Client: A tryptophan on one of its loops is the most distinctive residue at this site on the ClpX-type ZB domain-containing protein. I have an 84-residue helical minibinder that lies against it.

The target sequence is MKTNNEEGCGLCNATWGEYHRDIEGEDMFFCCNICADIFQNMVEEVKKRTGWNTIDRVELHGNYSSGRECTAYSGSNQFKYYFRTYGDGRMMKFEER

The starting binder is SEEQRLRRRVRREIRRAVRVLNRLREAIAELEAAGASSETIEIVQDAHDQLFEQHEEVAQTGKKDAVERLEVLIEEALAVLAAL

Predicted structure:
């Protein structure tokens, strides 16, 4: 999956991690497996709410502490949302925008 | 060099933090399955959240002060695990 975090971790663009995972058919870089789990849980929640089969790109703004304002794209469709998780990756809050 | 030593320390401590974070996640799951009190689960959850947030700062900056704080939080999280 493509993101606006092009140089590092898919969630925060940090460069010091060493974890990789296939998400939506693309190898993505993360700080650790927990970051990858968070991202994957977010993707699954978006798919559940939209009914989309695929997600092409997500733009993320914010951080773990304050949560993230996001836009997901599938073809010409957009879905705007906010999400925040607990430290273990479980969804704490997910709001459509 | 001092810079090379810092880089090795950052990588080592990030790896250690991730192992402890995963142990804390396992502990939370086990406590929930056992019907442990919300107070006990919250203590472990708070340790995980604090450690995770500092791990993220180290991963973003690689700074010595950030790593030193990470090392403190790793030891605190290990103490929480040991008390279970």
């Amino acid at each position: 999956m493509k993101t606006n975090n092009e140089e590092g971790c898919g969630l925060c663009n940090a460069t010091w991690g060493e974890y990789h995972r296939d998400i939506e058919g693309e190898d993505m870089f993360f700080c650790c497996n927990i970051c990858a789990d968070i991202f994957q849980n977010m993707v699954e929640e978006v798919k559940k709410r939209t009914g989309w089969n695929t997600i092409d790109r997500v733009e993320l703004h914010g951080n773990y502490s304050s949560g993230r304002e996001c836009t997901a794209y599938s073809g010409s469709n957009q879905f705007k949302y906010y999400f925040r998780t607990y430290g273990d990756g479980r969804m704490m809050k997910f709001e459509e925008r | 060099s001092e810079e090379q030593r810092l880089r090795r320390r950052v990588r080592r401590e990030i790896r250690r933090a991730v192992r402890v974070l995963n142990r804390l996640r396992e502990a939370i799951a086990e406590l929930e399955a056992a019907g442990a009190s919300s107070e006990t689960i919250e203590i472990v959850q708070d340790a995980h959240d604090q450690l995770f947030e500092q791990h993220e700062e180290v991963a973003q900056t690689g700074k010595k002060d950030a790593v030193e704080r990470l090392e403190v939080l790793i030891e605190e999280a290990l103490a929480v695990l040991a008390a279970l």

Consultant: Every structure and outcome here is computed, and none comes from an experiment. That tryptophan is the target's Trp16. The binder's first helix runs past it toward the target's Asn33 and Asp37, while the second covers the target's Cys12, Ile34 and Tyr64.

Client: Taking the starting binder as the current lead, does the mutation Glu56Trp improve the fit to the target?

Consultant: No, predicted binding is far worse. Glu56, on the second helix, only grazes the target's Cys12, Cys31, Cys35 and Arg68. With tryptophan there, no reliable bound arrangement emerges, so there are no new contacts to compare. The large indole probably cannot fit beside those cysteines.

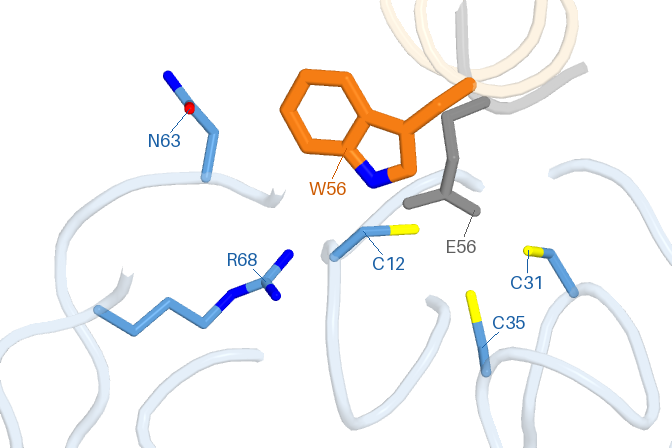
Glu56Trp near the target's Cys12, Cys31, Cys35 and Arg68, with the old side chain gray, the new one orange and target residues blue. In every panel, a dashed line is a polar contact in that particular model; only those that persist from model to model count as bonds in the text.

Client: Suppose the binder carries Ile14Leu. Is it a poorer binder?

Consultant: No, it is predicted to be a better one. Both side chains rest against the target's Trp16 from the first helix, so the contacts alone do not explain the gain. Leucine branches farther from the backbone, which generally suits a helix and may let it meet the indole more comfortably. Ile14Leu joins the current lead.

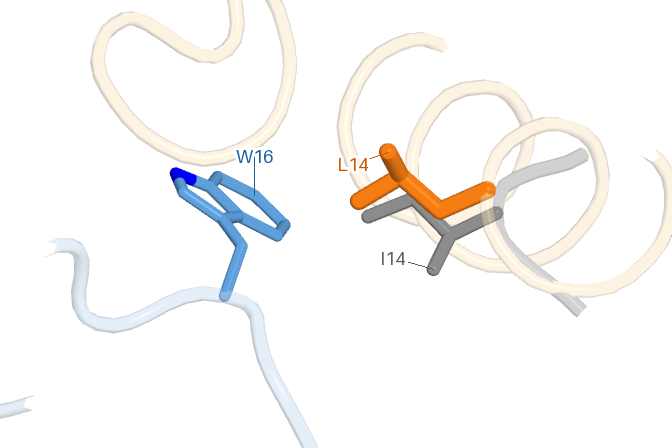
Ile14Leu beside the target's Trp16.

Client: Does Arg25Glu retain, exceed or fall short of the current lead's binding?

Consultant: It falls short in the prediction. Arg25, on the first helix, forms a salt bridge with the target's Asp37, hydrogen bonds to the backbone of Asp88, and lies against Ile34 and Asp88. Glutamate keeps only the packing on Asp88, and the binder's Gln45 and Asp49 also lose hydrogen bonds to the target. A negative charge is probably repelled by the two aspartates. Arg25 stays.

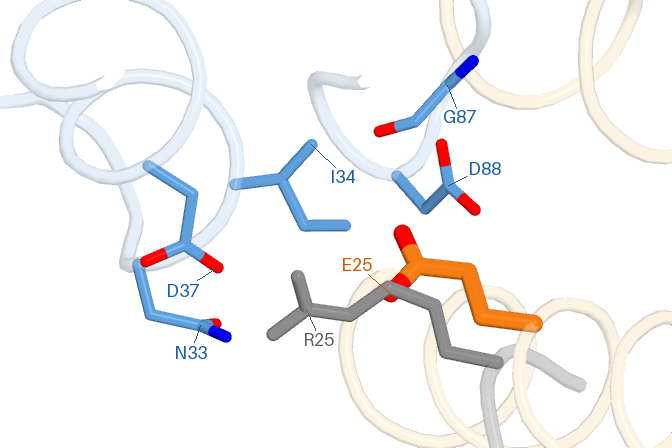
Arg25Glu with the target's Ile34, Asp37 and Asp88.

Client: Would Arg69Glu make the binder bind any differently?

Consultant: No, predicted binding is essentially the same. Position 69 is on the third helix, where neither residue makes a lasting contact with the target. That probably explains why this charge reversal is tolerated. The current lead is unchanged.

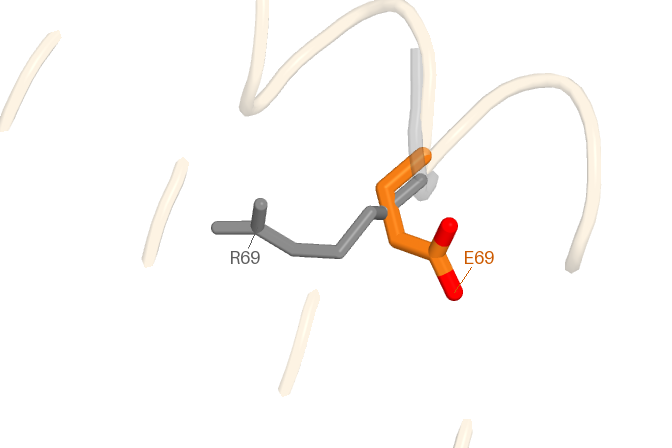
Arg69Glu, with no target residue close enough to be drawn.

Client: Does Asn22Gln make the interface more complementary?

Consultant: No, computed binding worsens. Asn22, on the first helix, hydrogen bonds to the target's Asn33, whereas glutamine hardly reaches contact with it. The binder's Val18 also loses its packing on the target's Cys32. The amide chemistry is the same, so the extra methylene likely carries the group out of bonding position. Asn22 is kept.

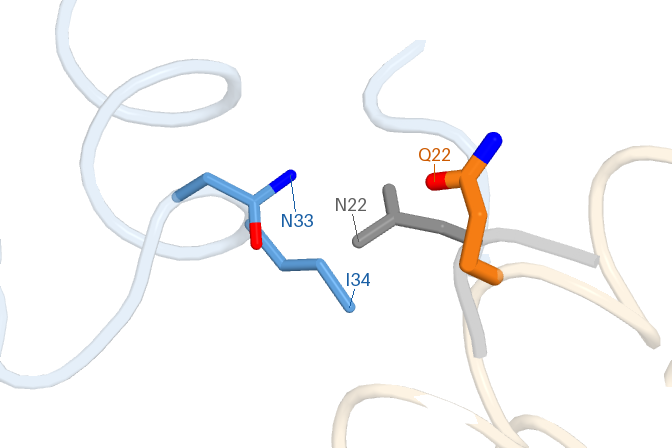
Asn22Gln near the target's Asn33 and Ile34.

Client: With Gln4Ile in place, would binding suffer?

Consultant: No, it is expected to be about as good as before. Position 4 lies near the start of the first helix, and neither side chain settles against the target. The added hydrophobic surface appears to have no partner, and the mutation is not carried forward.

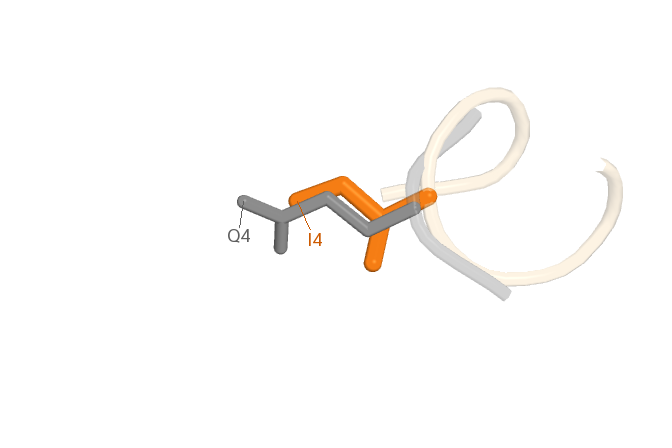
Gln4Ile, with no target residue near enough to show.

Client: Is Phe52Ile above, level with or below the current lead?

Consultant: Below it in predicted binding. From the second helix, Phe52 spreads across the target's Ile34, Cys35, Ile38, Tyr64 and Gly87. Isoleucine reaches only Tyr64, and the binder's Gln45 loses contact with the target's Tyr86 and Arg90. Hydrophobicity alone seems insufficient, since this patch apparently needs the reach and breadth of the ring. Phe52 remains.

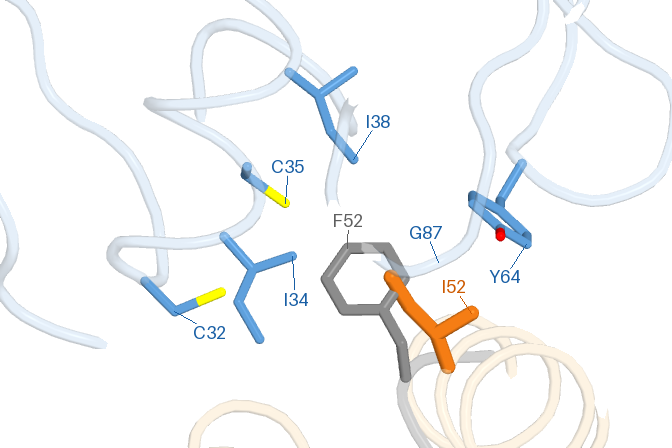
Phe52Ile among the target's Ile34, Cys35, Ile38, Tyr64 and Gly87.

Client: Would Gln60His change how strongly the binder holds the target?

Consultant: Yes, it is predicted to bind more strongly. Gln60, at the end of the second helix, packs against the target's Cys12 and Ala14. Histidine preserves that packing and adds a hydrogen bond to the Cys12 backbone. The compact imidazole plausibly holds a polar nitrogen in a good position for this loop. The gain comes even though the binder's Gln45 loses its contacts with the target's Tyr86 and Arg90. The current lead now carries Ile14Leu+Gln60His.

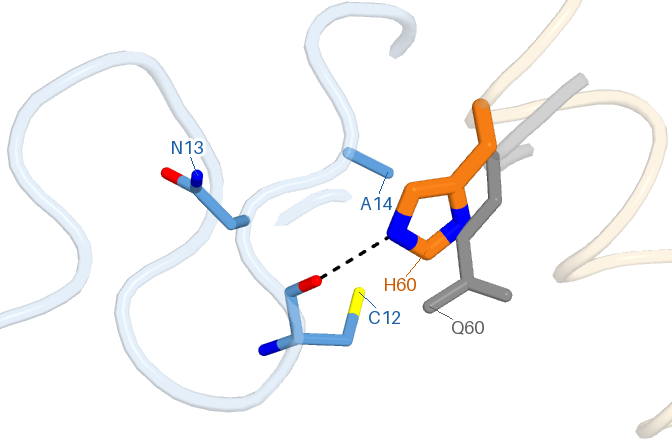
Gln60His beside the target's Cys12, Asn13 and Ala14.

Client: At that same position, does His60Tyr improve the fit?

Consultant: No, modelled binding weakens. Tyrosine lies against the target's Asn13 and Ala14, giving up both the packing and the backbone hydrogen bond that histidine makes with Cys12. Its longer ring system probably cannot occupy the same spot, and its hydroxyl does not replace the bond. His60 stays.

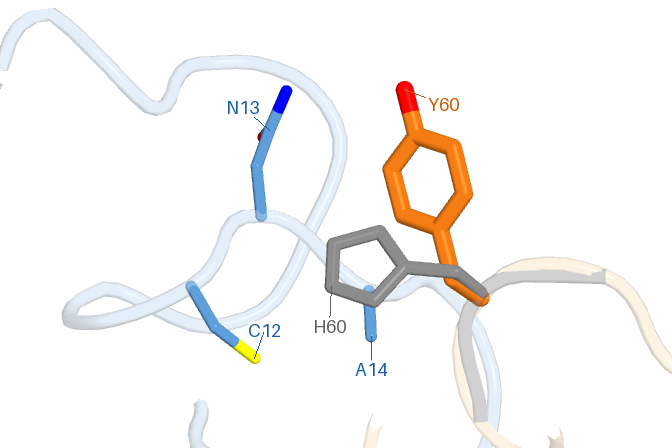
His60Tyr beside the target's Cys12, Asn13 and Ala14.

Client: Suppose Arg11Tyr is present. Does that make a poorer binder?

Consultant: Yes, a poorer one by prediction. In the current lead, Arg11 on the first helix only brushes the target's Trp16, and tyrosine does pack against it. However, the binder's Arg7 loses its packing on Trp16, Ala59 loses its backbone hydrogen bond to Trp16, and His55 leaves the target's Cys32. New polar contacts from the binder's His48 and Glu56 evidently do not compensate. A rigid ring here may disturb how the tryptophan sits among its other partners. Arg11 is kept.

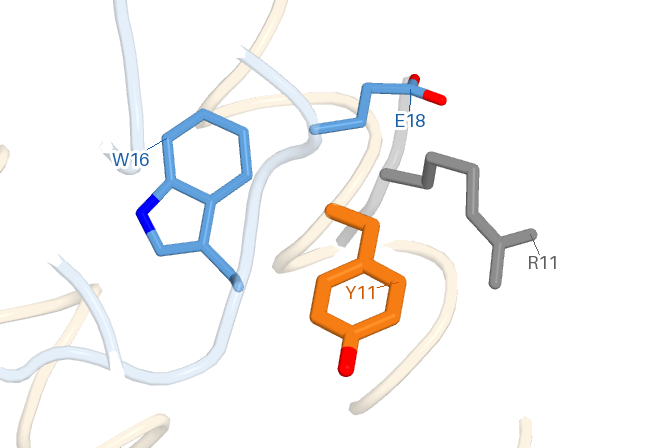
Arg11Tyr near the target's Trp16 and Glu18.

Client: Does His48Phe match the current lead's binding, exceed it or fall short?

Consultant: It exceeds it in the prediction. His48, on the second helix, packs only against the target's Gly87. Phenylalanine keeps that contact and extends to Ile34 and Tyr64, which the binder's Phe52 also touches from one turn away. A nonpolar ring probably suits this hydrophobic patch better than a polar imidazole. Elsewhere, the binder's Glu56 gains packing on the target's Cys12, while Arg25 loses Ile34 and its hydrogen bond to the Asp88 backbone. The current lead becomes Ile14Leu+Gln60His+His48Phe.

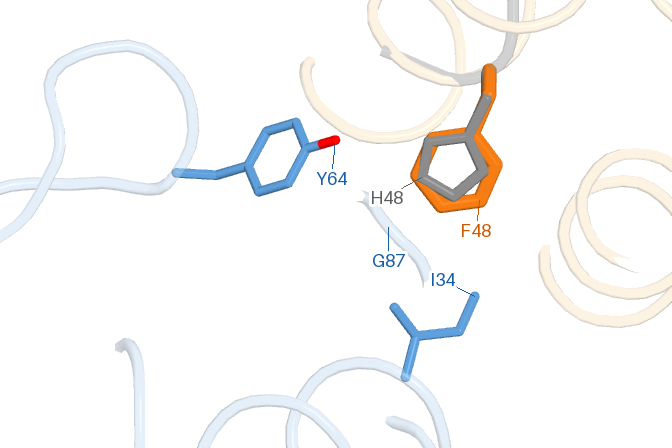
His48Phe with the target's Ile34, Tyr64 and Gly87.

Client: Would binding be any different with Gly62Trp?

Consultant: No, computed binding is much the same. Gly62, in the loop after the second helix, scarcely meets the target's Trp16, and the new tryptophan packs against it. The binder's Arg15 and Val18 also gain contact with Trp16, but Arg7, Val10 and Arg11 lose theirs. This looks like an exchange of partners with no net benefit, and Gly62 stays.

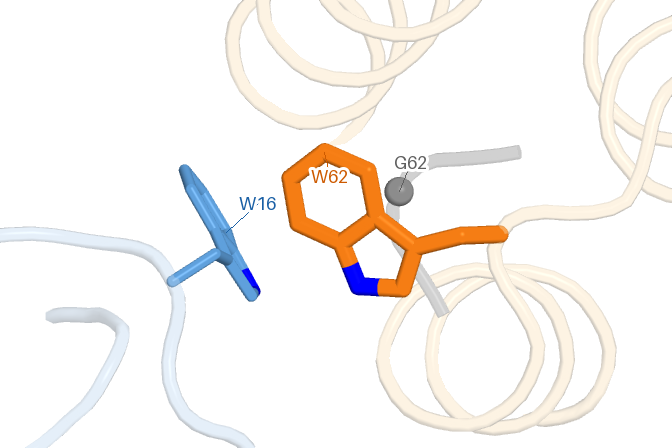
Gly62Trp beside the target's Trp16.

Client: Does Gln45Glu give a better match to the target?

Consultant: No, predicted binding is about unchanged. By this stage Gln45, on the second helix, only skims the target's Tyr64, Tyr86 and Gly87, and glutamate merely grazes Tyr86. The binder's Arg25 trades contacts with the target's Gly87 and Asp88 for packing on Ile34. Position 45 seems too loosely engaged for the charge to matter, and the mutation is left out.

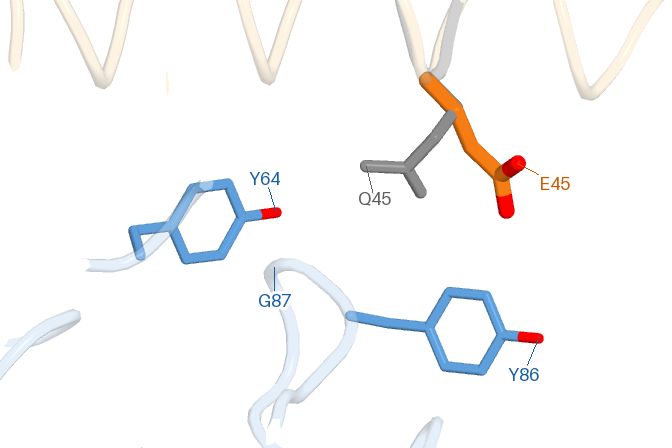
Gln45Glu near the target's Tyr64, Tyr86 and Gly87.

Client: If the binder has Glu56Gln, does it bind less well?

Consultant: No, it is expected to do about as well. Both residues pack against the target's Cys12 and have nearly the same shape. Together with the tryptophan trial, this suggests that size matters more than charge at position 56. Glu56 remains.

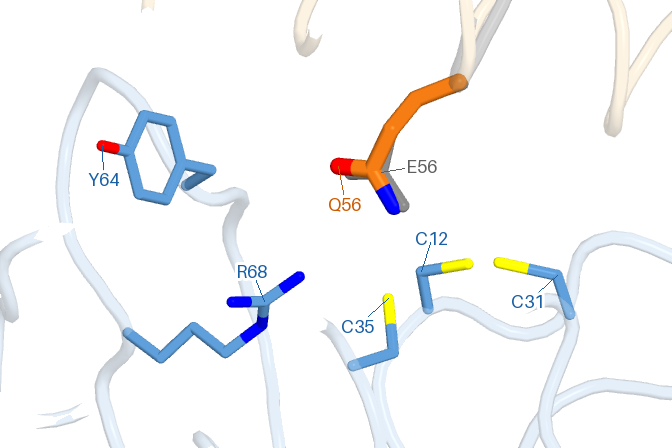
Glu56Gln among the target's Cys12, Cys31, Cys35 and Arg68.

Client: Does Arg11Lys retain, surpass or fall below the current lead's binding?

Consultant: It retains it, as modelled. Arg11 packs against the target's Trp16 in the current lead, and lysine does likewise. Each offers a flexible hydrocarbon stretch that can lie along the indole, so the guanidinium group appears unnecessary. The current lead stands.

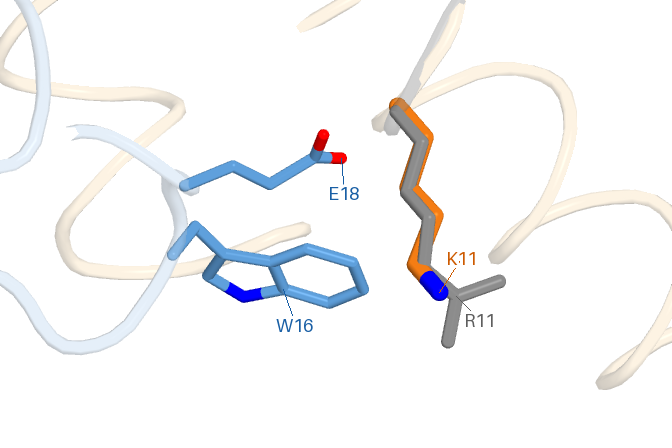
Arg11Lys near the target's Trp16 and Glu18.

Client: Would Arg25Met shift binding either way?

Consultant: No, there is essentially no predicted difference. Arg25 now has its salt bridge with the target's Asp37, a hydrogen bond to the Gly87 backbone, and packing on Gly87 and Asp88. Methionine gives up the polar bonds, keeps the packing and adds Ile34. That nonpolar contact may offset the loss. It also suggests that glutamate's earlier setback owes more to its negative charge than to the missing salt bridge. Arg25 stays.

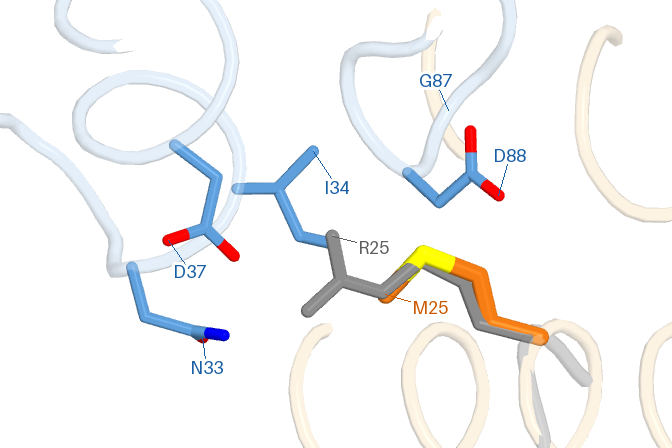
Arg25Met with the target's Ile34, Asp37, Gly87 and Asp88.

Client: Does Arg11Met improve complementarity?

Consultant: No, computed binding stays about level. Methionine rests on the target's Trp16, as arginine does. Position 11 therefore seems not to need a positive charge. The tolerated residues are all long and flexible, unlike tyrosine. The mutation is not adopted.

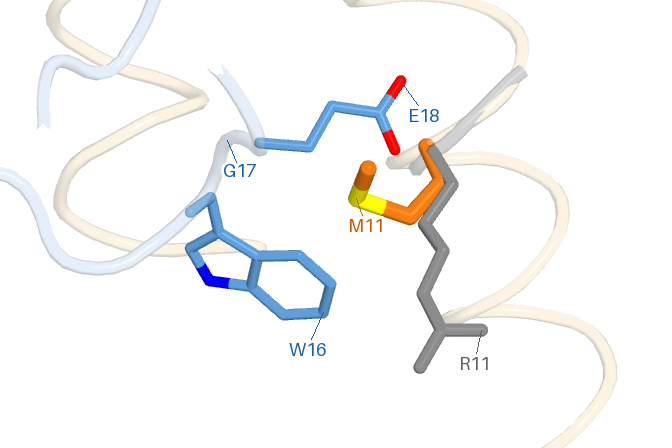
Arg11Met near the target's Trp16, Gly17 and Glu18.

Client: Which design is best overall?

Consultant: The one carrying Ile14Leu+His48Phe+Gln60His. It is predicted to bind far better than the starting binder, and its interface is modelled with confidence.

Its sequence is SEEQRLRRRVRRELRRAVRVLNRLREAIAELEAAGASSETIEIVQDAFDQLFEQHEEVAHTGKKDAVERLEVLIEEALAVLAAL

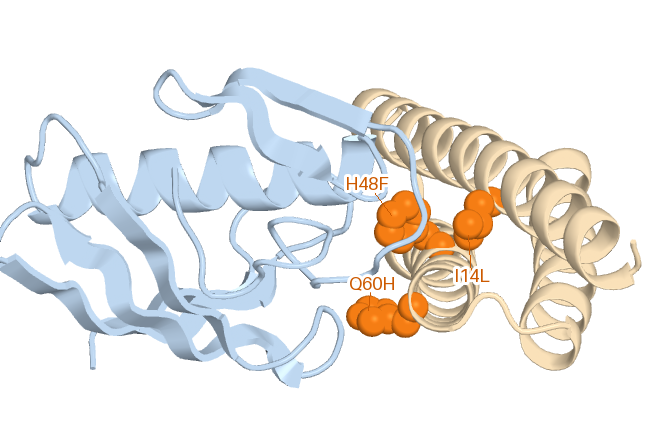
The whole final complex, with the target pale blue, the binder pale orange and the side chains that differ from the start as orange spheres.

Client: What does this target want from a binder?

Consultant: The predictions favor broad nonpolar rings at binder positions 48 and 52, covering the target's hydrophobic patch around Ile34 and Tyr64. Against the target's Trp16, they favor leucine at binder position 14 and a flexible chain such as arginine, lysine or methionine at 11. Polar contacts appear to depend on exact length and shape, with the binder's Asn22 bonding to the target's Asn33 and its His60 to the Cys12 backbone. Binder position 25 accepts either arginine, pairing with the target's Asp37, or methionine, packing on Ile34.

The binder's Arg15 and Glu32 also form modelled salt bridges with the target's Glu18 and Arg90, though no trial tests them. Mutations at binder positions 4, 45, 62 and 69 bring no predicted gain. The changes the predictions disfavor are a negative charge at 25, a longer amide at 22, a smaller branched residue at 52, tyrosine at 11 or 60, and above all the bulk of tryptophan at 56, beside the target's cysteines.